A single phenylalanine on dephospho-CoA kinase, the enzyme that completes coenzyme A synthesis, gathers a cluster of binder side chains around its ring. It lies toward one end of a long site on this Eubacteriales protein, which a 68-residue minibinder spans. All structures here are models, so every effect on binding is a prediction and not a measurement.

The target: MYRIGLTGGIGSGKSTVSTCLRLLGAPVLDADAISHALTAPGGEALPSIRTRFGDGVFDGNVLDRKKLAAIVFADRYARRDLEGIVHPLVFARIESEMRRLAEAGTPAVVLDVPLLFETGMDQKVDETWLVCVPEAEQIRRIMVRDGMSEQEARARVASQMSLRSKVLRANRVISTMRTVEETRLEVRALWEKTLAALAAEHARKGAPLA

The starting binder: PFNPLALLLMALGIDPAEAHEPLKDEPYFQDDDEQREIDAEFGDGEDEEGFRRLLDEYRRRRGEPPDR

Here is the predicted structure of the unmutated complex.
């Protein structure tokens, strides 16, 4: 099964692209949602977090994420211990979802990761797609969408890997400086080209899709 | 290699901007020597004209025609 990593900085229009892919029938896995669920109520990481950090970071059965964050921001050994709990579970959950799609005969999957390059999850995919706009446009879109100040918007953009570094790492770049409809047409063409290339490779090799 | 802090922030649902001040000295929030060299060589793509030049360079490296 072919794995596509979809990414884009805050305010880049990545959600427009991911929505278009879903409407085309592409399987899209939301890595943020998968990862966040590990520490949500009933999350798989909670028993190990309670064992290591105690009941003091919980309100009943609900993890107080802010309280836990404060502990691990102040103590690098506590941070290392929390990483040791969470990282294996993130990768195990993503691989489990990938396996299910492969067993269903899915030719390609999109892994949607806003921090694809920052996490190094780009090493887990076959091809990377970067959704981008100029950084000034990211700032403008965040200010409009979220009603935040320019200073806050700049801080959010600056907390992520630079656009330039991402463009140099990406296999494909999708600009959303065009209209939503023009973006949808480009995404459709790219997706259909990807499926056609996979089908042609499979026919040439005579192997079943995996 | 994986950046362990970025993965942790994802799992906790914490915006990197909220973690910036308390963790400003962590590698995630610091440019490394390779990143600084990349940024210095190619510009930052901040405005529309710089962005167009960045995309044209990207397309040239892949053997694609410039976007006009």
């Amino acid at each position: 099964m072919y794995r596509i990593g979809l990414t884009g900085g805050i305010g880049s229009g990545k959600s427009t692209v991911s929505t278009c892919l879903r409407l085309l029938g592409a399987p899209v896995l939301d890595a943020d949602a998968i990862s966040h669920a590990l520490t949500a109520p009933g999350g798989e990481a909670l028993p190990s977090i309670r064992t290591r950090f105690g009941d003091g970071v919980f309100d009943g059965n609900v993890l107080d994420r802010k309280k836990l964050a404060a502990i691990v921001f102040a103590d690098r050994y506590a941070r290392r211990d929390l990483e040791g709990i969470v990282h294996p579970l993130v990768f195990a959950r993503i691989e489990s979802e990938m396996r299910r799609l492969a067993e269903a005969g899915t030719p390609a999957v999109v892994l949607d990761v806003p921090l694809l390059f920052e996490t190094g999850m780009d090493q887990k995919v076959d091809e990377t797609w970067l959704v981008c706009v100029p950084e000034a446009e990211q700032i403008r879109r965040i200010m409009v969408r979220d009603g935040m100040s320019e200073q806050e918007a700049r801080a959010r953009v600056a907390s992520q890997m630079s656009l330039r570094s991402k463009v140099l790492r990406a296999n494909r770049v999708i600009s959303t400086m065009r209209t939503v409809e023009e973006t949808r047409l480009e995404v459709r063409a790219l997706w259909e080209k990807t499926l056609a290339a996979l089908a042609a490779e499979h026919a040439r090799k005579g192997a079943p899709l995996a | 290699p994986f950046n362990p802090l970025a993965l942790l922030l994802m799992a906790l649902g914490i915006d990197p901007a909220e973690a910036h001040e308390p963790l400003k000295d962590e590698p995630y929030f610091q440019d490394d020597d390779e990143q600084r060299e990349i940024d210095a060589e190619f510009g930052d793509g901040e405005d529309e004209e710089g962005f167009r030049r960045l995309l044209d360079e990207y397309r040239r490296r892949r053997g694609e025609p410039p976007d006009r």

That phenylalanine is the target's F73. The binder's first two helices lie around it, while the third and fourth reach toward the target's R164 and V173. Each design makes one swap in the running best, initially the starting binder.

## Design 1: E46L

The binder's E46, in the loop before helix 4, forms a salt bridge with the target's R154 and backbone hydrogen bonds with E135 and A136. Swapping it for leucine leaves the modelled interface about as good as before.

L46 gives up those bonds and packs against the target's R164. New packing may offset the loss, or the polar contacts may be worth little. The starting binder remains the running best.

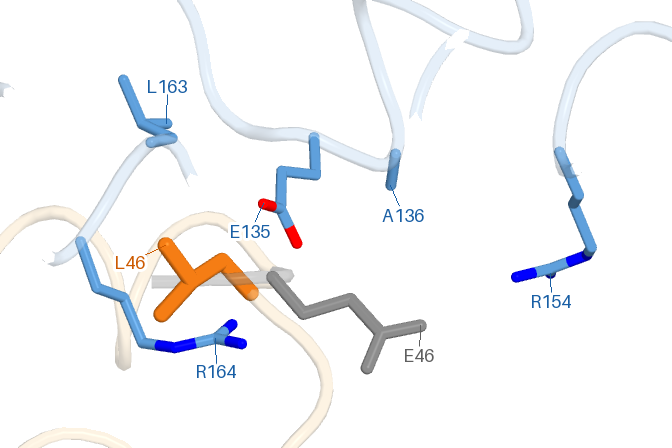
E46L near target residues E135, A136, R154, L163 and R164, with the old side chain in gray, the new one in orange and the target's residues in blue. Dashes in these pictures mark polar contacts in a single prediction; only those that persist from model to model count as bonds in the text.

## Design 2: D39N

In helix 3, the binder's D39 pairs with the target's R164. Asparagine offers nearly the same shape without the charge, and predicted binding hardly moves.

N39 makes no lasting contact, although the binder's F29 now meets the target's S159. The salt bridge seems dispensable, as ion pairs competing with water often are. The swap is not kept.

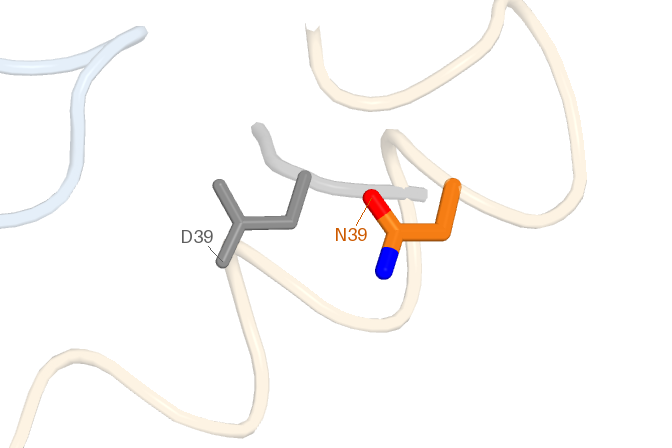
D39N, with the old binder laid onto the new pose and no target residue close enough to be drawn.

## Design 3: H20R

The binder's H20, in helix 2, has no stable contact with the target. Replacing it with arginine brings a predicted gain.

R20 only grazes the target's A158 and S159. Elsewhere, the binder's E57 takes over from D39 as the salt-bridge partner of the target's R164. Arginine's longer reach may help, but such light contact does not fully explain the gain. H20R becomes the running best.

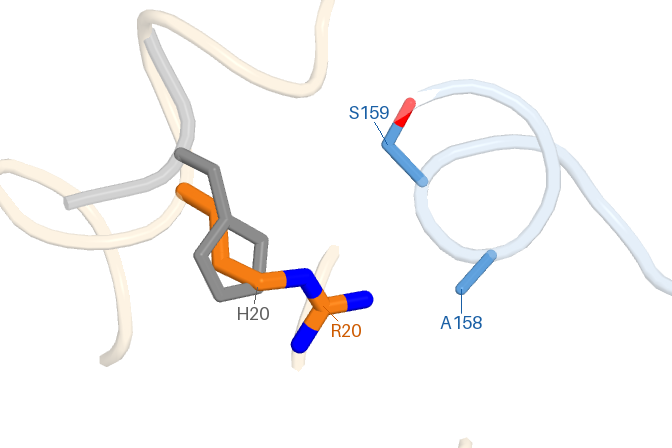
H20R beside the target's A158 and S159.

## Design 4: I14S

The binder's I14 sits between helices 1 and 2, resting against the target's A69 and F73. With serine in its place, the modelled interface deteriorates.

No reliable pose emerges, so the new contacts cannot be described. A small polar side chain plausibly fails to cover the nonpolar patch that isoleucine buries, though this reading is uncertain. I14 stays.

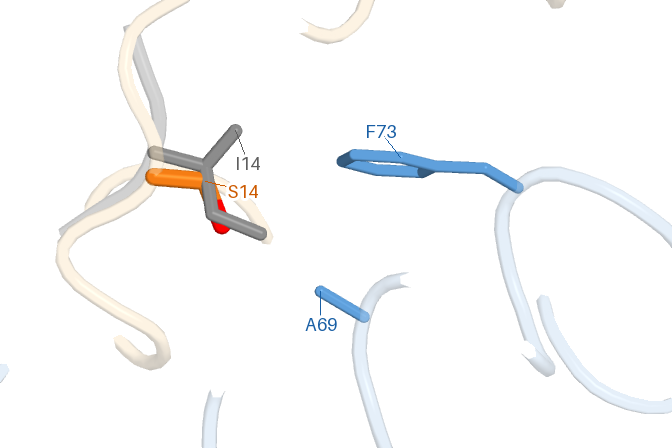
I14S with the target's A69 and F73.

## Design 5: F42A

In helix 3, the binder's F42 leans on the target's R164 and hydrogen bonds to it through the backbone. When the ring is trimmed back to alanine, the modelled interface improves.

A42 still packs against R164, without the hydrogen bond. The binder's D39 gains a hydrogen bond to the target's S165, and its F51 reaches M177, while a few other contacts lapse. The smaller residue may let this end of the binder settle more comfortably. The running best now carries H20R+F42A.

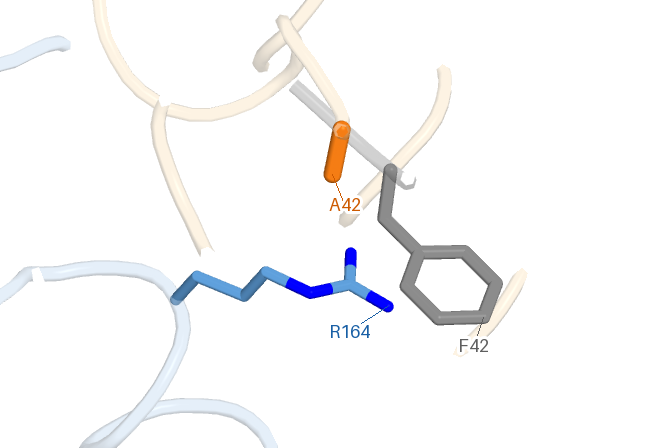
F42A next to the target's R164.

## Design 6: D67T

The binder's D67, in the C-terminal tail, makes a salt bridge with the target's R178. Threonine here produces no clear predicted change.

T67 has no steady partner, and the bridge from the binder's E64 to the target's R172 also disappears. Ion pairs on a presumably mobile tail appear to add little, and the running best is unchanged.

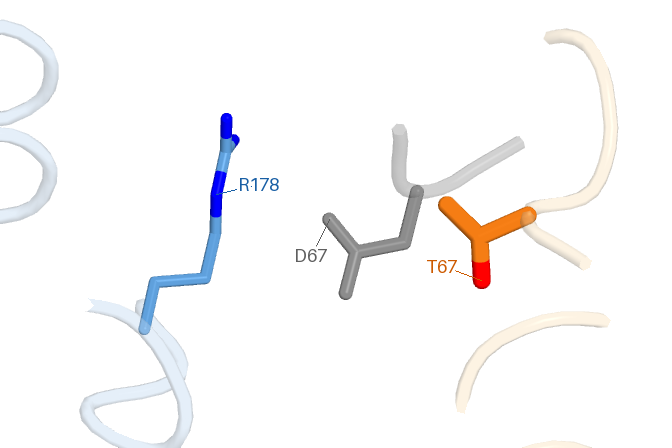
D67T and the target's R178.

## Design 7: L8Y

From helix 1, the binder's L8 nestles against the target's R79, L82 and E83. Enlarging it to tyrosine gives a predicted loss.

Y8 keeps those neighbours and adds V86, but the helix's other contacts shift. The binder's L7 and M10 leave the target's M121, and P4 loses its backbone hydrogen bond to H87. Despite some new packing, the bulky ring probably disturbs how the helix sits. Leucine is retained.

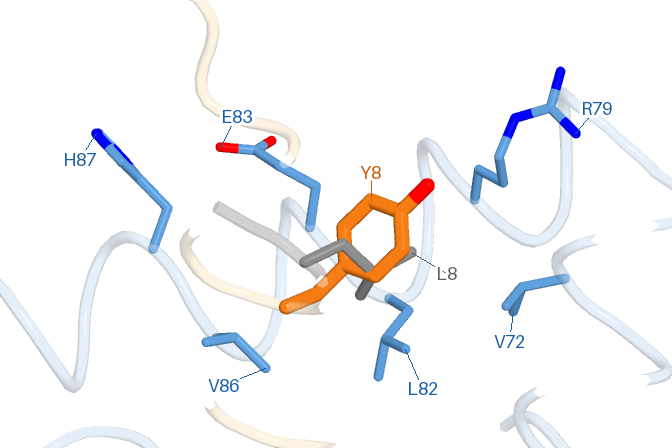
L8Y among the target's V72, R79, L82, E83, V86 and H87.

## Design 8: L8D

The same leucine, lying against the target's R79, L82 and E83, is now swapped for aspartate. The modelled interface deteriorates.

D8 hydrogen bonds to the target's H87, but it loses R79 and L82 and puts a negative charge beside E83. Repulsion and lost packing are the likely costs. Together with the tyrosine result, this suggests that both size and nonpolar character matter here, and L8 remains.

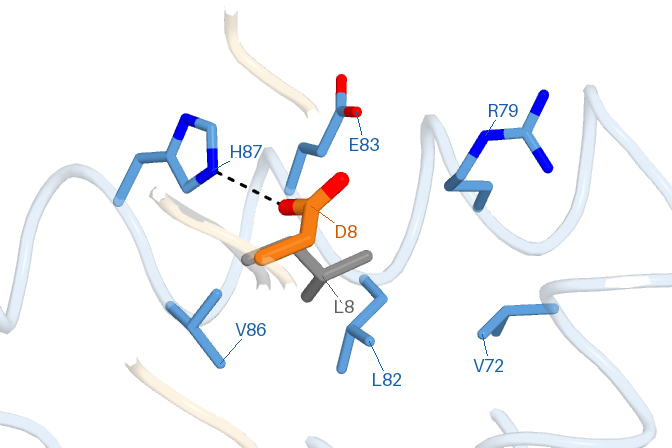
L8D among the target's V72, R79, L82, E83, V86 and H87.

## Design 9: R62K

The binder's R62, in helix 4, hydrogen bonds to the backbone of the target's N171 and lies against R172, a like charge. With lysine, predicted binding stays roughly level.

K62 merely brushes the target's A170 and N171. Losing a hydrogen bond may be balanced by moving away from R172, or neither may matter much. The swap is set aside.

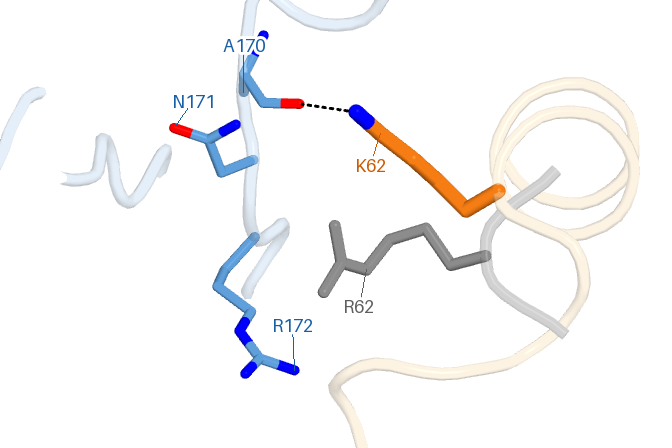
R62K near the target's A170, N171 and R172.

## Design 10: Y58L

Also in helix 4, the binder's Y58 packs against the target's R172 and V173 and hydrogen bonds to the backbone of N171 and V173. Changing it to leucine results in a predicted loss.

L58 contacts only V167, and some packing elsewhere is lost too. Tyrosine seems suited to this strand edge because its ring provides surface while its hydroxyl engages backbone groups. The swap removes both features, so their shares cannot be separated. Y58 is kept.

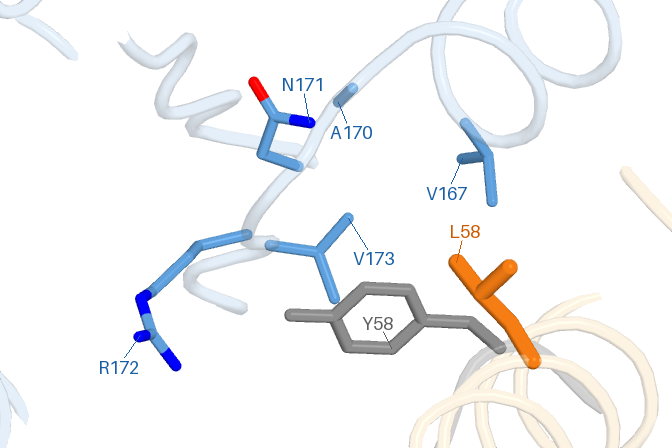
Y58L with the target's V167, A170, N171, R172 and V173.

## Design 11: R62A

This swap cuts the binder's R62 back to alanine, removing the side chain that meets the target's N171 and R172. The modelled interface holds about steady.

A62 makes no persistent contact. Since lysine and alanine both serve about as well as arginine, the position probably contributes little overall. The running best stays H20R+F42A.

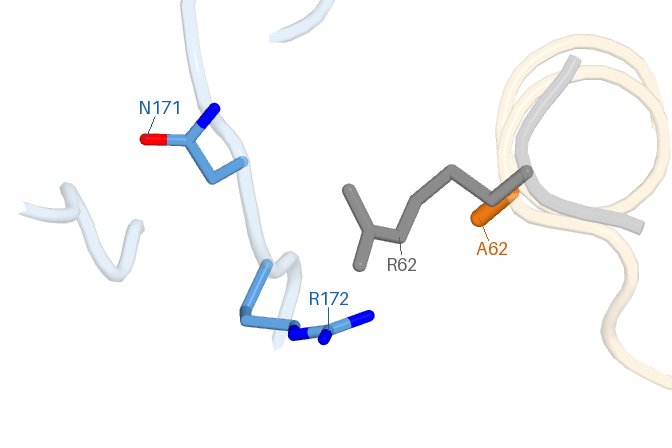
R62A near the target's N171 and R172.

## Design 12: F2D

Near the N-terminus, the binder's F2 rests on the target's F91, G120, M121 and K124. Aspartate in its place yields neither a clear predicted gain nor a loss.

D2 just skims the target's Q123, while the backbones of the binder's A11 and L12 pick up hydrogen bonds to R65. These may compensate, or a ring so close to the chain end may be only loosely held. The swap is not carried forward.

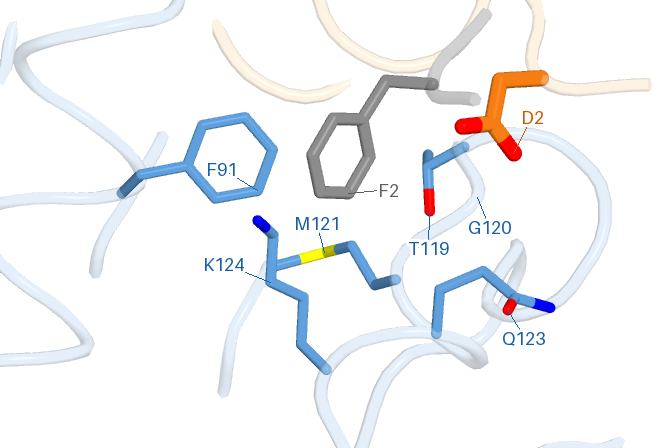
F2D near the target's F91, T119, G120, M121, Q123 and K124.

## Design 13: D32I

The binder's D32, in helix 3, makes only glancing contact with the target's A158, Q160, M161 and S162. Swapping it for isoleucine produces a large predicted gain.

I32 packs against the target's Q160. Helix 2 also gains contacts: the binder's A17 meets A155, E18 forms a salt bridge with R156, and R20 hydrogen bonds to S159. A likely explanation is that aspartate is costly to strip of water where it has no charged partner, whereas isoleucine can lie close to this loop and help neighbouring residues engage. D32I joins the running best.

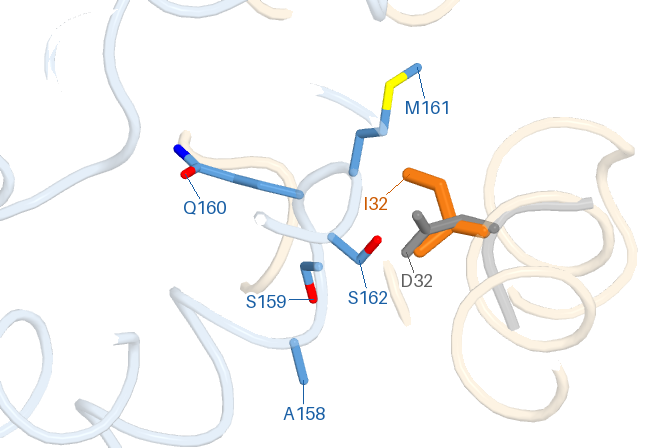
D32I against the target's A158, S159, Q160, M161 and S162.

## Design 14: E46F

The binder's E46, with its salt bridge to the target's R154 and backbone bonds to E135 and A136, is swapped for phenylalanine. Predicted binding is essentially unchanged.

F46 preserves the backbone bonds and trades the bridge for packing on the target's E135, A136 and I139. Meanwhile, the binder's D44 lets go of R164. As with leucine, nonpolar contact appears to substitute for the charge without surpassing it, so E46 stays.

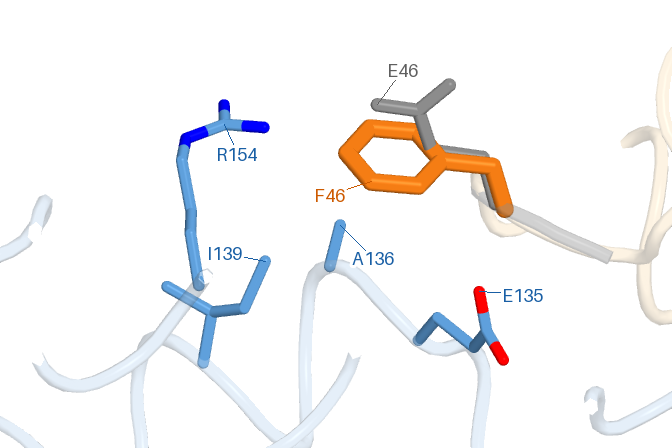
E46F near the target's E135, A136, I139 and R154.

## Design 15: L9R

In helix 1, the binder's L9 lies against the target's F73. When it becomes arginine, the modelled interface deteriorates.

R9 leaves F73 to form a salt bridge with the target's D32 and pack against P114 and L115. The binder's F2 loses the target's F91, and both N3 and P4 lose backbone hydrogen bonds. The helix apparently shifts, and the new ion pair does not seem to repay the disruption. L9 is retained.

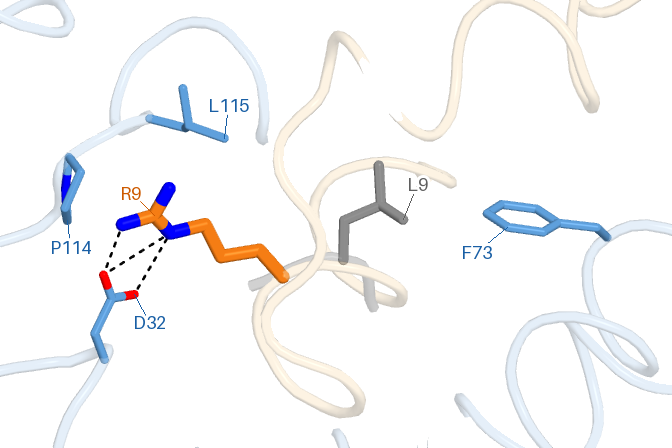
L9R with the target's D32, F73, P114 and L115.

## What the target wants

The best design overall is H20R+D32I+F42A, with a confidently modelled interface and a large predicted gain over the start.

Its sequence: PFNPLALLLMALGIDPAEAREPLKDEPYFQDIDEQREIDAEAGDGEDEEGFRRLLDEYRRRRGEPPDR

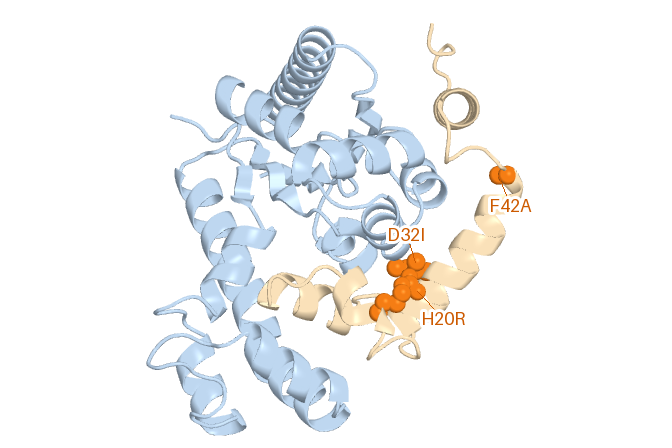
The whole final complex, with the target in pale blue, the binder in pale orange and the side chains that differ from the start as orange spheres.

At one end of the site, the predictions favor aliphatic side chains: the binder's L8 against the target's R79, L82 and E83, with L9 and, less certainly, I14 on F73. At the other, they favor Y58, combining ring packing with hydrogen bonds to the target's N171 and V173 backbone. The binder's L7 and F51 also pack against the target in the final model, but neither is tested.

Between these anchors, the models prefer isoleucine at binder position 32 against the target's Q160, arginine at 20 near S159, and a small residue at 42 beside R164. Binder positions 2, 39, 46, 62 and 67 tolerate the swaps tried, and none of the individual salt bridges removed there appears essential.

The predictions argue against an unpartnered acid at binder position 32, a bulky ring at 8 or 42, leucine at 58, and trading the aliphatic packing at 8, 9 or 14 for polar or charged groups, even where a new hydrogen bond or salt bridge forms.